Side-chain swaps in a nanobody against a bacterial DUF86 protein

The surface this nanobody covers is made of two helical stretches and the loop that joins them, with hydrophobic side chains lying among polar and charged ones. It belongs to a bacterial DUF86 domain-containing protein, of which the sequence here may be a single domain.

Target sequence: MQRKTAKYLEDIREAAAAIREFVSGRSLADYRCDAMMRSAVERKFEIIGEAVRRIAAHDPETAARIGDQGRIISFRNVLIHGYDLIDDDEVWRVIHDHLPQLESDIGELLSGK

Starting nanobody: QVQLVESGGGLVQAGGSLRLSCAVSGRTSDDLVVGWFRQAPGKEREFVAGIFTLAWLRYVADSAKGRFTISRDNAKNSVYLQMDSLKPEDTALYYCAADSVSAGGSRLLNGDLAYWGQGTQVTVSS

Co-folded model of the target and the binder:
């Protein structure tokens, strides 16, 4: 694993952990009503998507082990370019349905596998 | 260029279901957003639902939430609009349209999209 790749994987892990902290103990109703929380979550997903994009460009073999890499990069693109199309309920669903698989993939990669 | 072909329209009784298909073909280097729009006679065209090509993010207009579902089949390069619990007010010509996400995703809601299909008629009888 390249030195840059390990750094990007750590950035992804830290950003994912931050999202978990931001939404800990919160409901969808809370998420809908808290613009600061939504902005924080979206920013962390933008960081995650950019880090995955950089891994895919420099270390495609490692990127292939991130099962949702294309979806993760696409999500970043929407957050940046399509801000007025963000359905907050859909972002909430991504946190709960898709973030865990990303965290698992990153954990395996960082454990030296 | 991108080409869009709708199918699946028809006549259905109120309470029934239809599935519209939008076959997406052609070349693009960009991630696409695909949207469904509808236009009833004498009314302005309105946004119904949209999906980004990699399928995590969808957006459904309030008038269609709970009744319509948008989805994508990557293997067939197709976007689907599943319409359930149809009402006479859903009667319209339904279009699919697409553009690059990087060209400005806000264009989806306004219908300012580069590529348009020819439309498929949905008629809901009481």
């Amino acid at each position: 694993m390249q030195r840059k790749t390990a750094k990007y994987l750590e950035d992804i892990r830290e950003a994912a952990a931050a999202i978990r902290e931001f939404v800990s103990g919160r409901s969808l109703a809370d998420y809908r009503c808290d613009a600061m929380m939504r902005s924080a979550v979206e920013r962390k997903f933008e960081i995650i998507g950019e880090a995955v994009r950089r891994i895919a460009a420099h270390d495609p073999e490692t990127a292939a082990r991130i099962g949702d890499q294309g979806r993760i990069i696409s999500f970043r693109n929407v957050l940046i370019h399509g801000y007025d199309l963000i359905d907050d309920d859909e972002v909430w669903r991504v946190i709960h349905d898709h973030l865990p698989q990303l965290e698992s993939d990153i954990g395996e990669l960082l454990s030296g596998k | 260029q991108v080409q869009l072909v709708e199918s699946g329209g028809g006549l259905v009784q109120a309470g029934g279901s239809l599935r519209l298909s939008c076959a997406v073909s052609g070349r693009t280097s960009d991630d696409l957003v695909v949207g469904w729009f509808r236009q009833a006679p004498g009314k302005e065209r309105e946004f119904v639902a949209g999906i980004f090509t990699l399928a995590w993010l969808r957006y459904v207009a309030d008038s269609a939430k709970g009744r319509f579902t948008i989805s994508r089949d990557n293997a067939k390069n197709s976007v689907y609009l599943q319409m359930d619990s149809l009402k006479p007010e859903d009667t319209a010509l339904y279009y699919c349209a697409a553009d690059s996400v990087s060209a400005g995703g806000s264009r989806l809601l306004n219908g300012d999209l580069a590529y348009w299909g020819q439309g498929t008629q949905v008629t809901v009888s009481s």

Every structure and outcome below is a prediction model's informed guess, and none has been measured. Residues are numbered sequentially along each chain, without an antibody numbering scheme. Each variant is built on the current lead, initially the starting nanobody, and compared with it. All swaps are in the nanobody.

What does D31→I in CDR1 do?

Prediction: The variant ranks lower and is dropped. D31 hydrogen-bonds to target S74, which isoleucine's hydrocarbon side chain cannot do. The model no longer places the nanobody with confidence, so the lost bond is only a plausible cause.

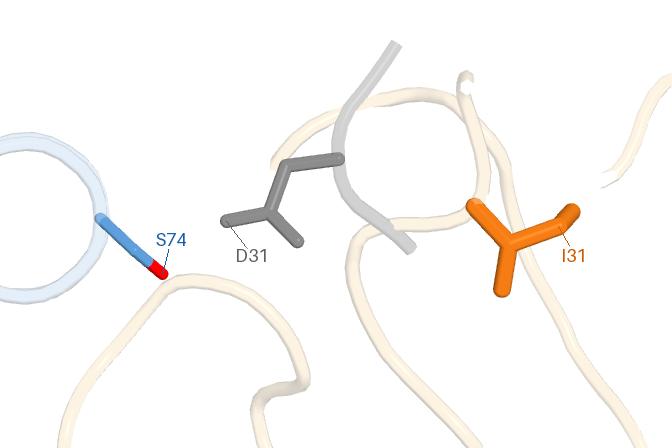
D31→I beside target S74, with the variant laid onto the lead's pose, the old side chain gray, the new one orange and the target blue. Only one of the repeated predictions is pictured each time, with dashes for its possible hydrogen bonds; the description keeps to bonds found in a majority of the models.

How does W56→F in CDR2 fare?

Prediction: Predicted affinity falls sharply, and W56 stays. The tryptophan lies against target D68, R71, I72, F75, V94 and H98, and its backbone hydrogen-bonds to target R93. Phenylalanine is also aromatic, yet yields no dependable pose. The contacts do not reveal why.

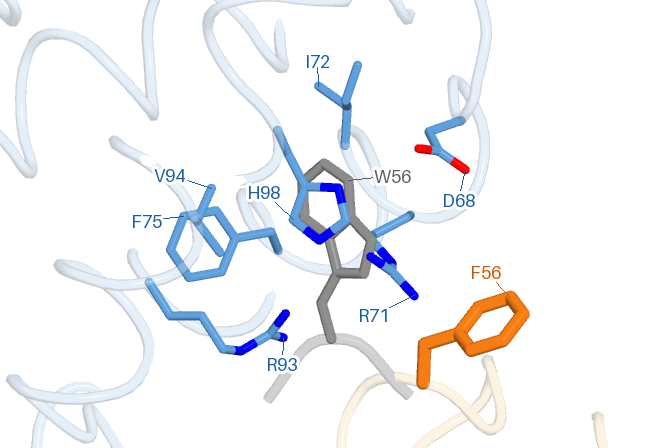
W56→F with target D68, R71, I72, F75, R93, V94 and H98.

What follows from G105→I in CDR3?

Prediction: The swap is computed to be unfavorable and is set aside. The backbone of G105 hydrogen-bonds to that of target H81, whereas the variant's placement is uncertain. A branched side chain may crowd this close approach or restrict a loop shape that glycine allows.

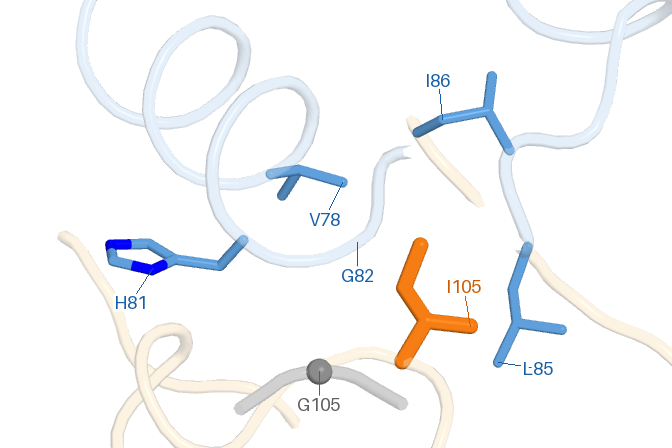
G105→I near target V78, H81, G82, L85 and I86.

What happens with L109→K in CDR3?

Prediction: It is predicted to boost binding greatly, and the variant becomes the current lead. Leucine only rests against target L85. Lysine keeps that contact and adds a hydrogen bond to the backbone of target D84. Its long carbon stem and polar tip probably suit a spot where hydrophobic surface borders exposed backbone. The gain comes even though nanobody R72 now sits near the like charge of target R71.

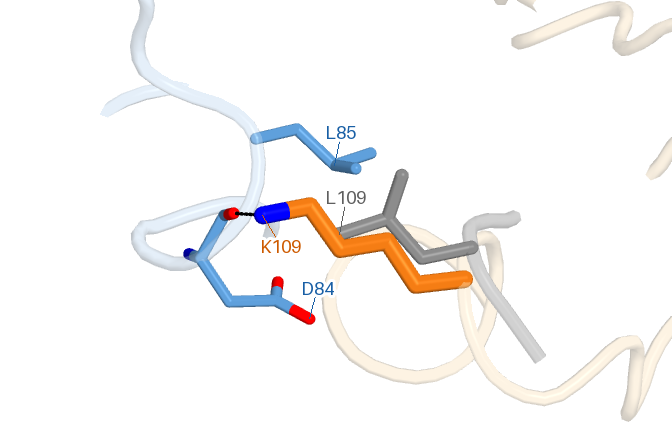
L109→K with target D84 and L85.

And its CDR3 neighbor, L108→M?

Prediction: This variant is less likely to bind, by the model, so L108 remains. Both side chains touch target L85, and nanobody R72 is no longer close to target R71. Neither observation explains the decline.

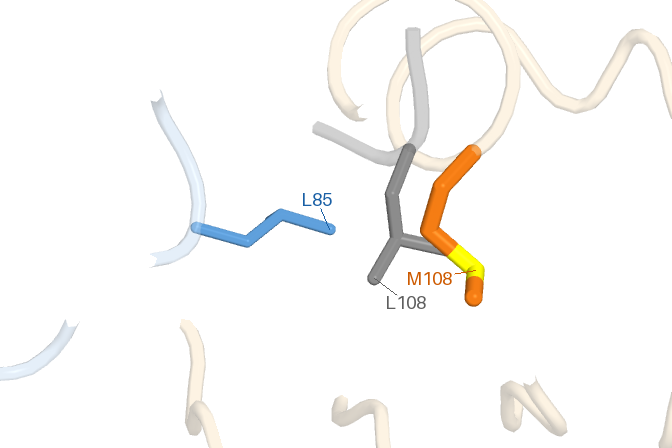
L108→M beside target L85.

What is the effect of F52→Q in CDR2?

Prediction: The variant ranks far lower and is discarded. F52 covers target V78 and L85, and with glutamine the model cannot settle on a binding arrangement. A flexible polar amide is presumably a poor substitute for a flat ring over these hydrophobic side chains.

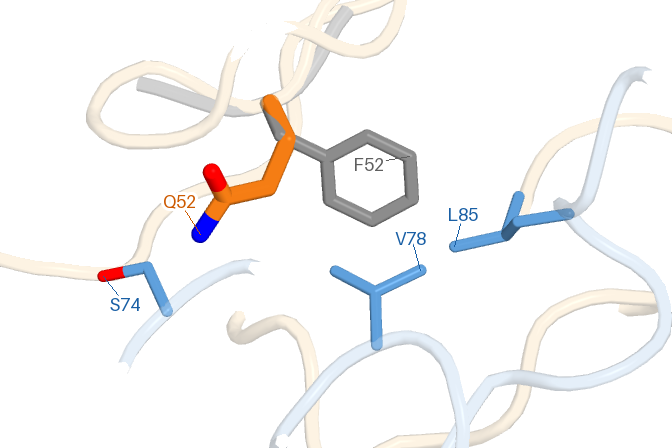
F52→Q with target S74, V78 and L85.

How do A55→S in CDR2 and R107→N and A114→E in CDR3 fare together?

Prediction: Predicted affinity falls, and none is kept. Serine, like A55, touches target S74 and bonds to it through the backbone. Positions 107 and 114 have no consistent target contact before or after. Nanobody S102 and S106 gain contacts with target H81 and Y83 respectively, while L54 loses its backbone hydrogen bond to target R71. No single swap can be blamed.

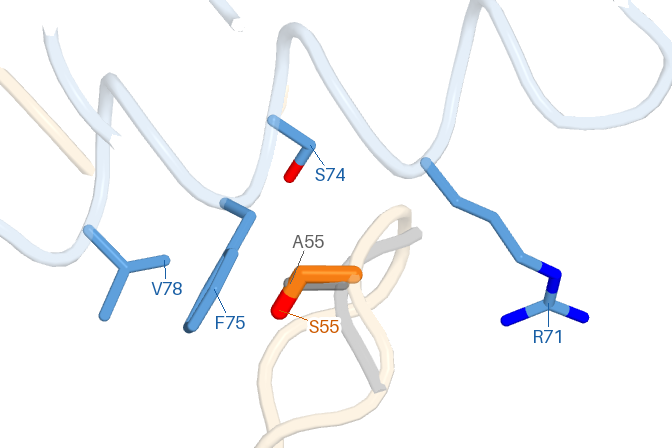
A55→S with target R71, S74, F75 and V78.

What about A55→Y on its own?

Prediction: It is predicted to diminish binding severely, so alanine stays. A55 sits close enough to target S74 to form a backbone hydrogen bond, probably leaving little room for a tyrosine ring. The variant has no reliable pose in which to check this.

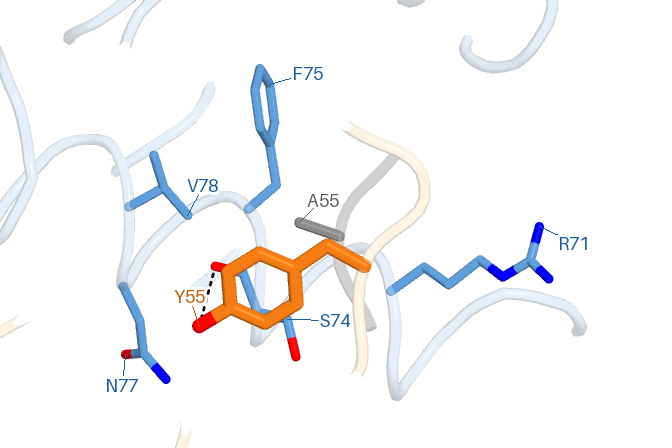
A55→Y with target R71, S74, F75, N77 and V78.

What does W56→G in CDR2 do?

Prediction: The variant ranks higher and takes over as the current lead. Tryptophan's broad contact with target D68, R71, I72, V94 and H98 disappears, and glycine only grazes target E90 and R93. Nanobody R58 gains a backbone hydrogen bond to target E90, L54 loses its own to target R71, and R72 is no longer near that arginine's like charge. Glycine may let the loop settle in a way that neither aromatic residue permits. A large contact area does not prove that a side chain helps.

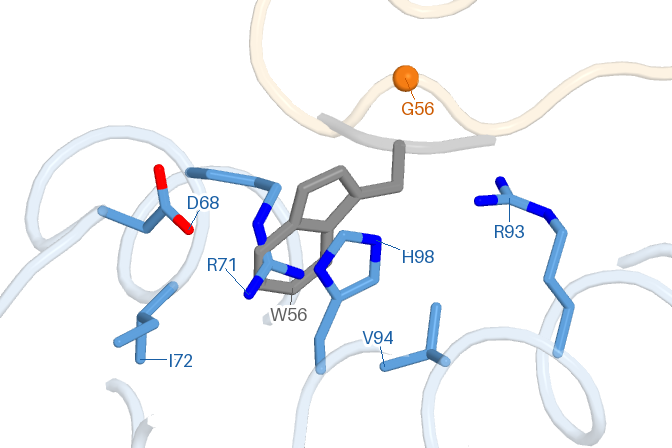
W56→G with target D68, R71, I72, R93, V94 and H98.

How does V101→M in CDR3 compare?

Prediction: The model makes this variant less likely to bind, and valine is retained. Both residues lie against target N77 and V78, but two hydrogen bonds vanish elsewhere: nanobody D31 to target N77, and the A55 backbone to target S74. The longer methionine may nudge the neighboring loops off the helix.

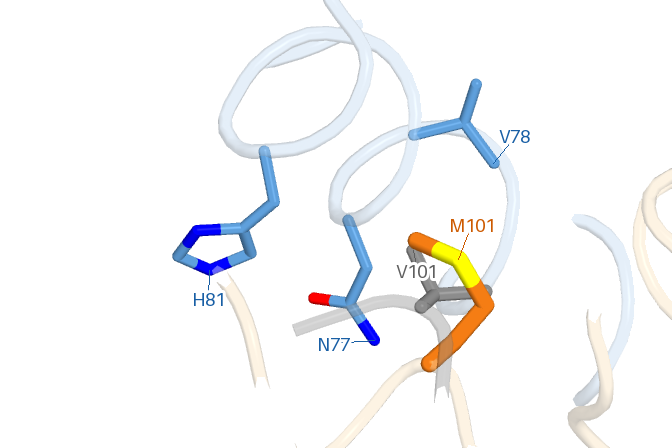
V101→M with target N77, V78 and H81.

What comes of combining L57→V in CDR2 with S106→Q and L108→Y in CDR3?

Prediction: Predicted affinity rises, and all three enter the current lead. Valine keeps leucine's contacts with target F75 and E90 but gives up V78, while nanobody A55 now reaches target F75. Q106 loses serine's backbone bond to target H81 and only brushes target D84. Y108 extends leucine's contact with target L85 to G82 and D84, adding a backbone hydrogen bond to D84. The broad ring may fit the target loop well, though the credit belongs to the combination.

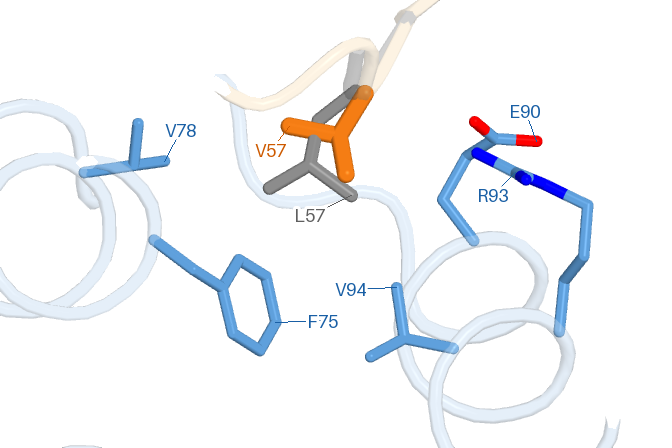
L57→V with target F75, V78, E90, R93 and V94.

What if one of these is reversed, with Q106→S?

Prediction: The rank is essentially unchanged, and Q106 stays. Glutamine has only slight contact with target D84, and serine with target H81 and D84. This suggests that the combination's gain comes from position 57, position 108 or both.

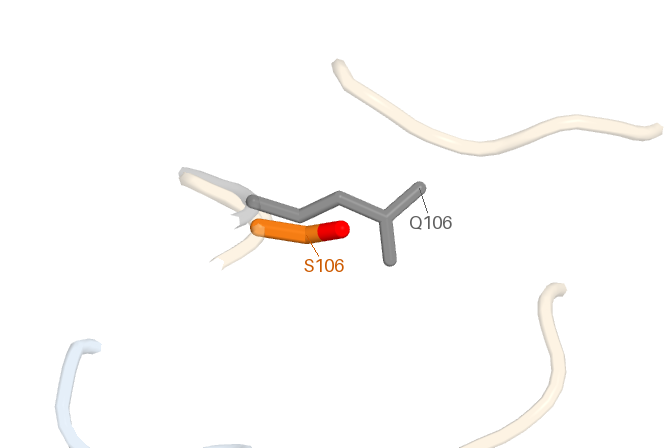
Q106→S, with no target residue close enough to be drawn.

How does R58→L in CDR2 fare?

Prediction: It is computed to be unfavorable and is not adopted. Leucine keeps the contact and backbone hydrogen bond with target E90 but cannot form arginine's salt bridge to it. That bridge seems to outweigh any repulsion from nearby target R93. Nanobody F47, in the framework, and F52 also lose touch with target L85, and F52 with target G82.

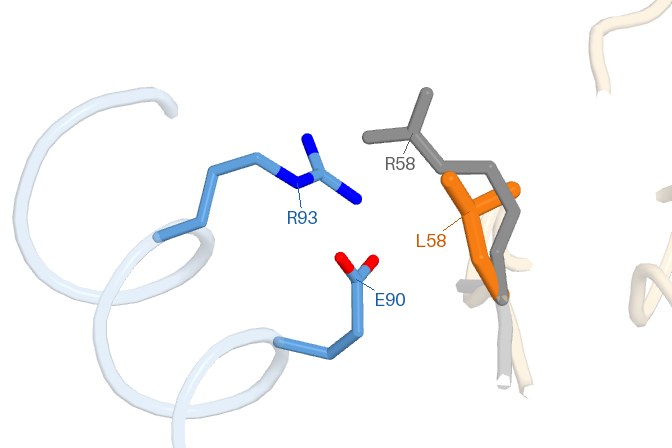
R58→L with target E90 and R93.

What is the effect of D31→N in CDR1?

Prediction: Predicted affinity drops steeply, so aspartate remains. D31 hydrogen-bonds to target S74 and N77, whereas asparagine hardly meets either. Nanobody F52 also loses target G82, and Y59 loses target I86 and D87. As the two side chains are nearly the same size, the charged carboxylate, a strong hydrogen-bond acceptor, is probably what matters. That fits the isoleucine result too.

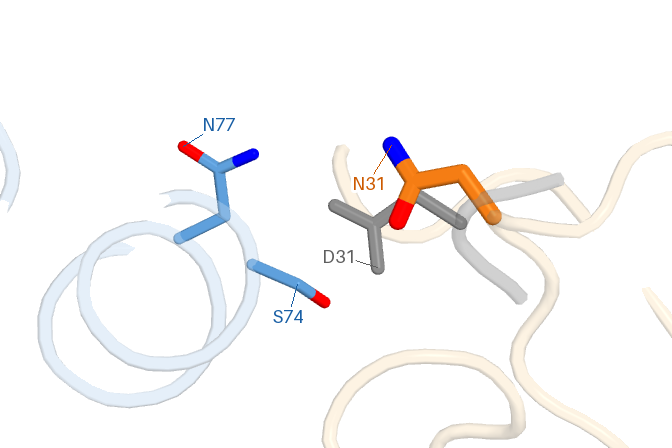
D31→N with target S74 and N77.

What does R58→F in CDR2 do?

Prediction: The variant ranks lower and is dropped. Phenylalanine still touches target E90, but both the salt bridge and the backbone hydrogen bond are gone. Nanobody F47 and F52 lose the same contacts as with leucine. Both results suggest that hydrophobic bulk cannot replace the positive charge.

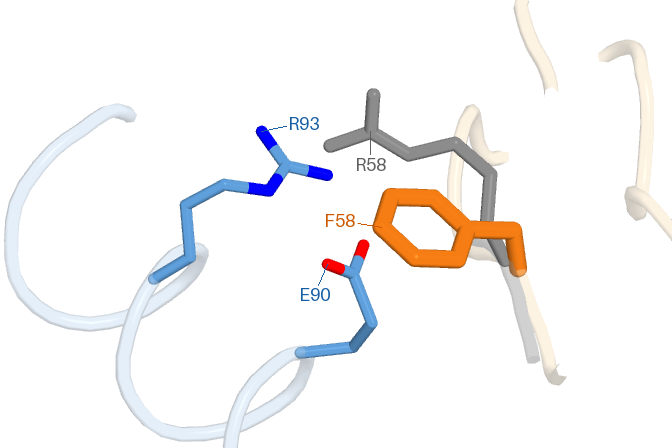
R58→F with target E90 and R93.

How do L54→Q and A55→S in CDR2 work with V101→Q in CDR3?

Prediction: Together they are predicted to diminish binding greatly, and none is carried forward. In the lead, L54 rests on target G70 and S74, A55 on S74 and F75, and V101 on N77 and V78. The variant cannot be placed with confidence. Making all three polar may spoil their close fit along the helix, but their separate effects are unknown.

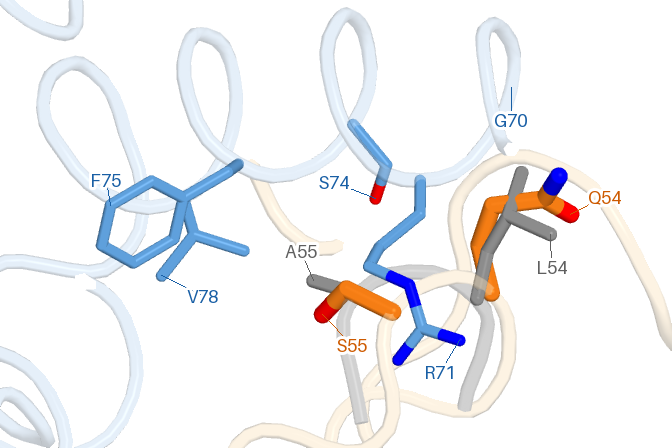
L54→Q and A55→S, laid onto the lead's pose, with target G70, R71, S74, F75 and V78.

What happens with V57→K in CDR2?

Prediction: The variant is far less likely to bind, by the model, and is discarded. V57 nestles against target F75 and E90. Lysine might seem a partner for that glutamate, but no trustworthy pose emerges. Its long, charged side chain probably fits poorly beside the hydrophobic ring of F75.

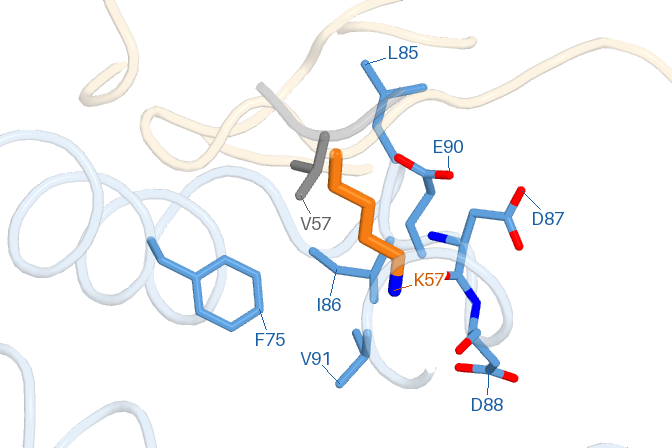
V57→K, laid onto the lead's pose, with target F75, L85, I86, D87, D88, E90 and V91.

And V57→I at the same position?

Prediction: Predicted affinity holds about level, so valine stays. Isoleucine makes the same contacts with target F75 and E90, and nanobody Q106 picks up a contact and hydrogen bond with target Y83 without evident benefit. The site appears to accept either branched hydrophobic residue.

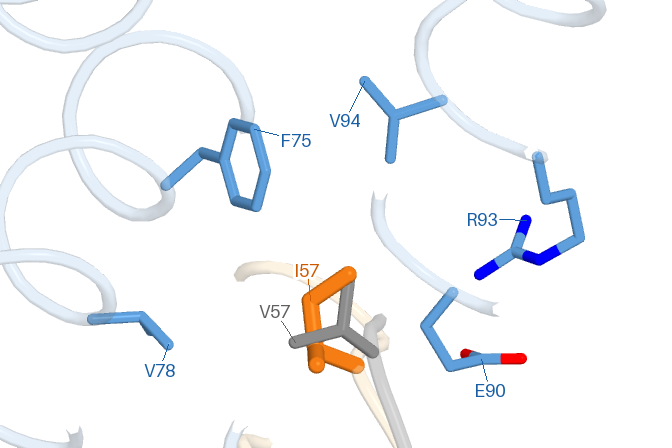
V57→I with target F75, V78, E90, R93 and V94.

What follows from Y59→D in CDR2?

Prediction: The swap is computed to be highly unfavorable, and tyrosine is kept. Y59 spreads over target L85, I86 and D87. Aspartate gives up that cover and puts a negative charge near D87, where repulsion is likely. Nanobody F47, F52 and L54 also lose contact with target L85, G82 and G70 respectively, suggesting a wider loosening.

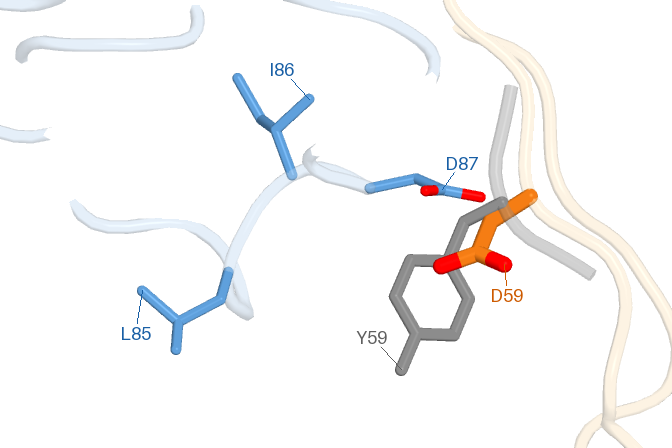
Y59→D with target L85, I86 and D87.

The best design overall carries W56→G, L57→V, S106→Q, L108→Y and L109→K. It ranks far higher than the starting nanobody, and its interface is predicted with confidence.

Final nanobody: QVQLVESGGGLVQAGGSLRLSCAVSGRTSDDLVVGWFRQAPGKEREFVAGIFTLAGVRYVADSAKGRFTISRDNAKNSVYLQMDSLKPEDTALYYCAADSVSAGGQRYKNGDLAYWGQGTQVTVSS

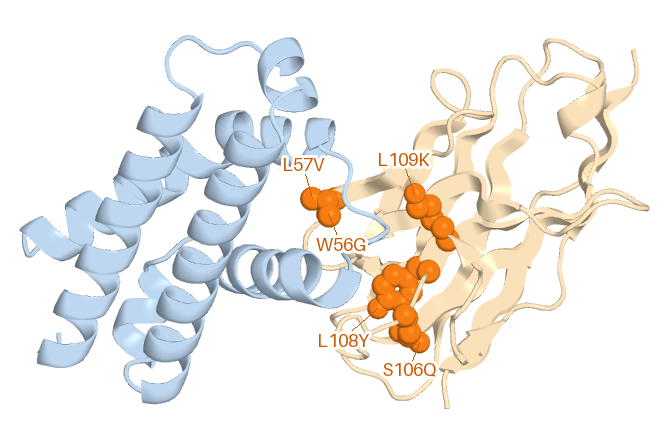
The whole final complex, with the target pale blue, the nanobody pale orange and the side chains that differ from the start as orange spheres.

For this target, the predictions favor hydrophobic cover around its L85, supplied by nanobody F47, F52, Y59, Y108 and the stem of K109. The polar tip of K109 and the backbone of Y108 add hydrogen bonds at target D84. Two charged nanobody residues appear to anchor the edges: aspartate at 31 for target S74 and N77, and arginine at 58 for target E90.

Along the helices, the predictions favor L54 and compact side chains: alanine at 55, glycine at 56, valine or isoleucine at 57, and valine at 101. Glycine is preferred to isoleucine at 105, while 106 accepts serine or glutamine. The changes to avoid are neutral replacements at 31 or 58, an aromatic ring at 55 or 56, methionine at 101 or 108, a polar amide at 52, lysine at 57, and an acid at 59 facing target D87.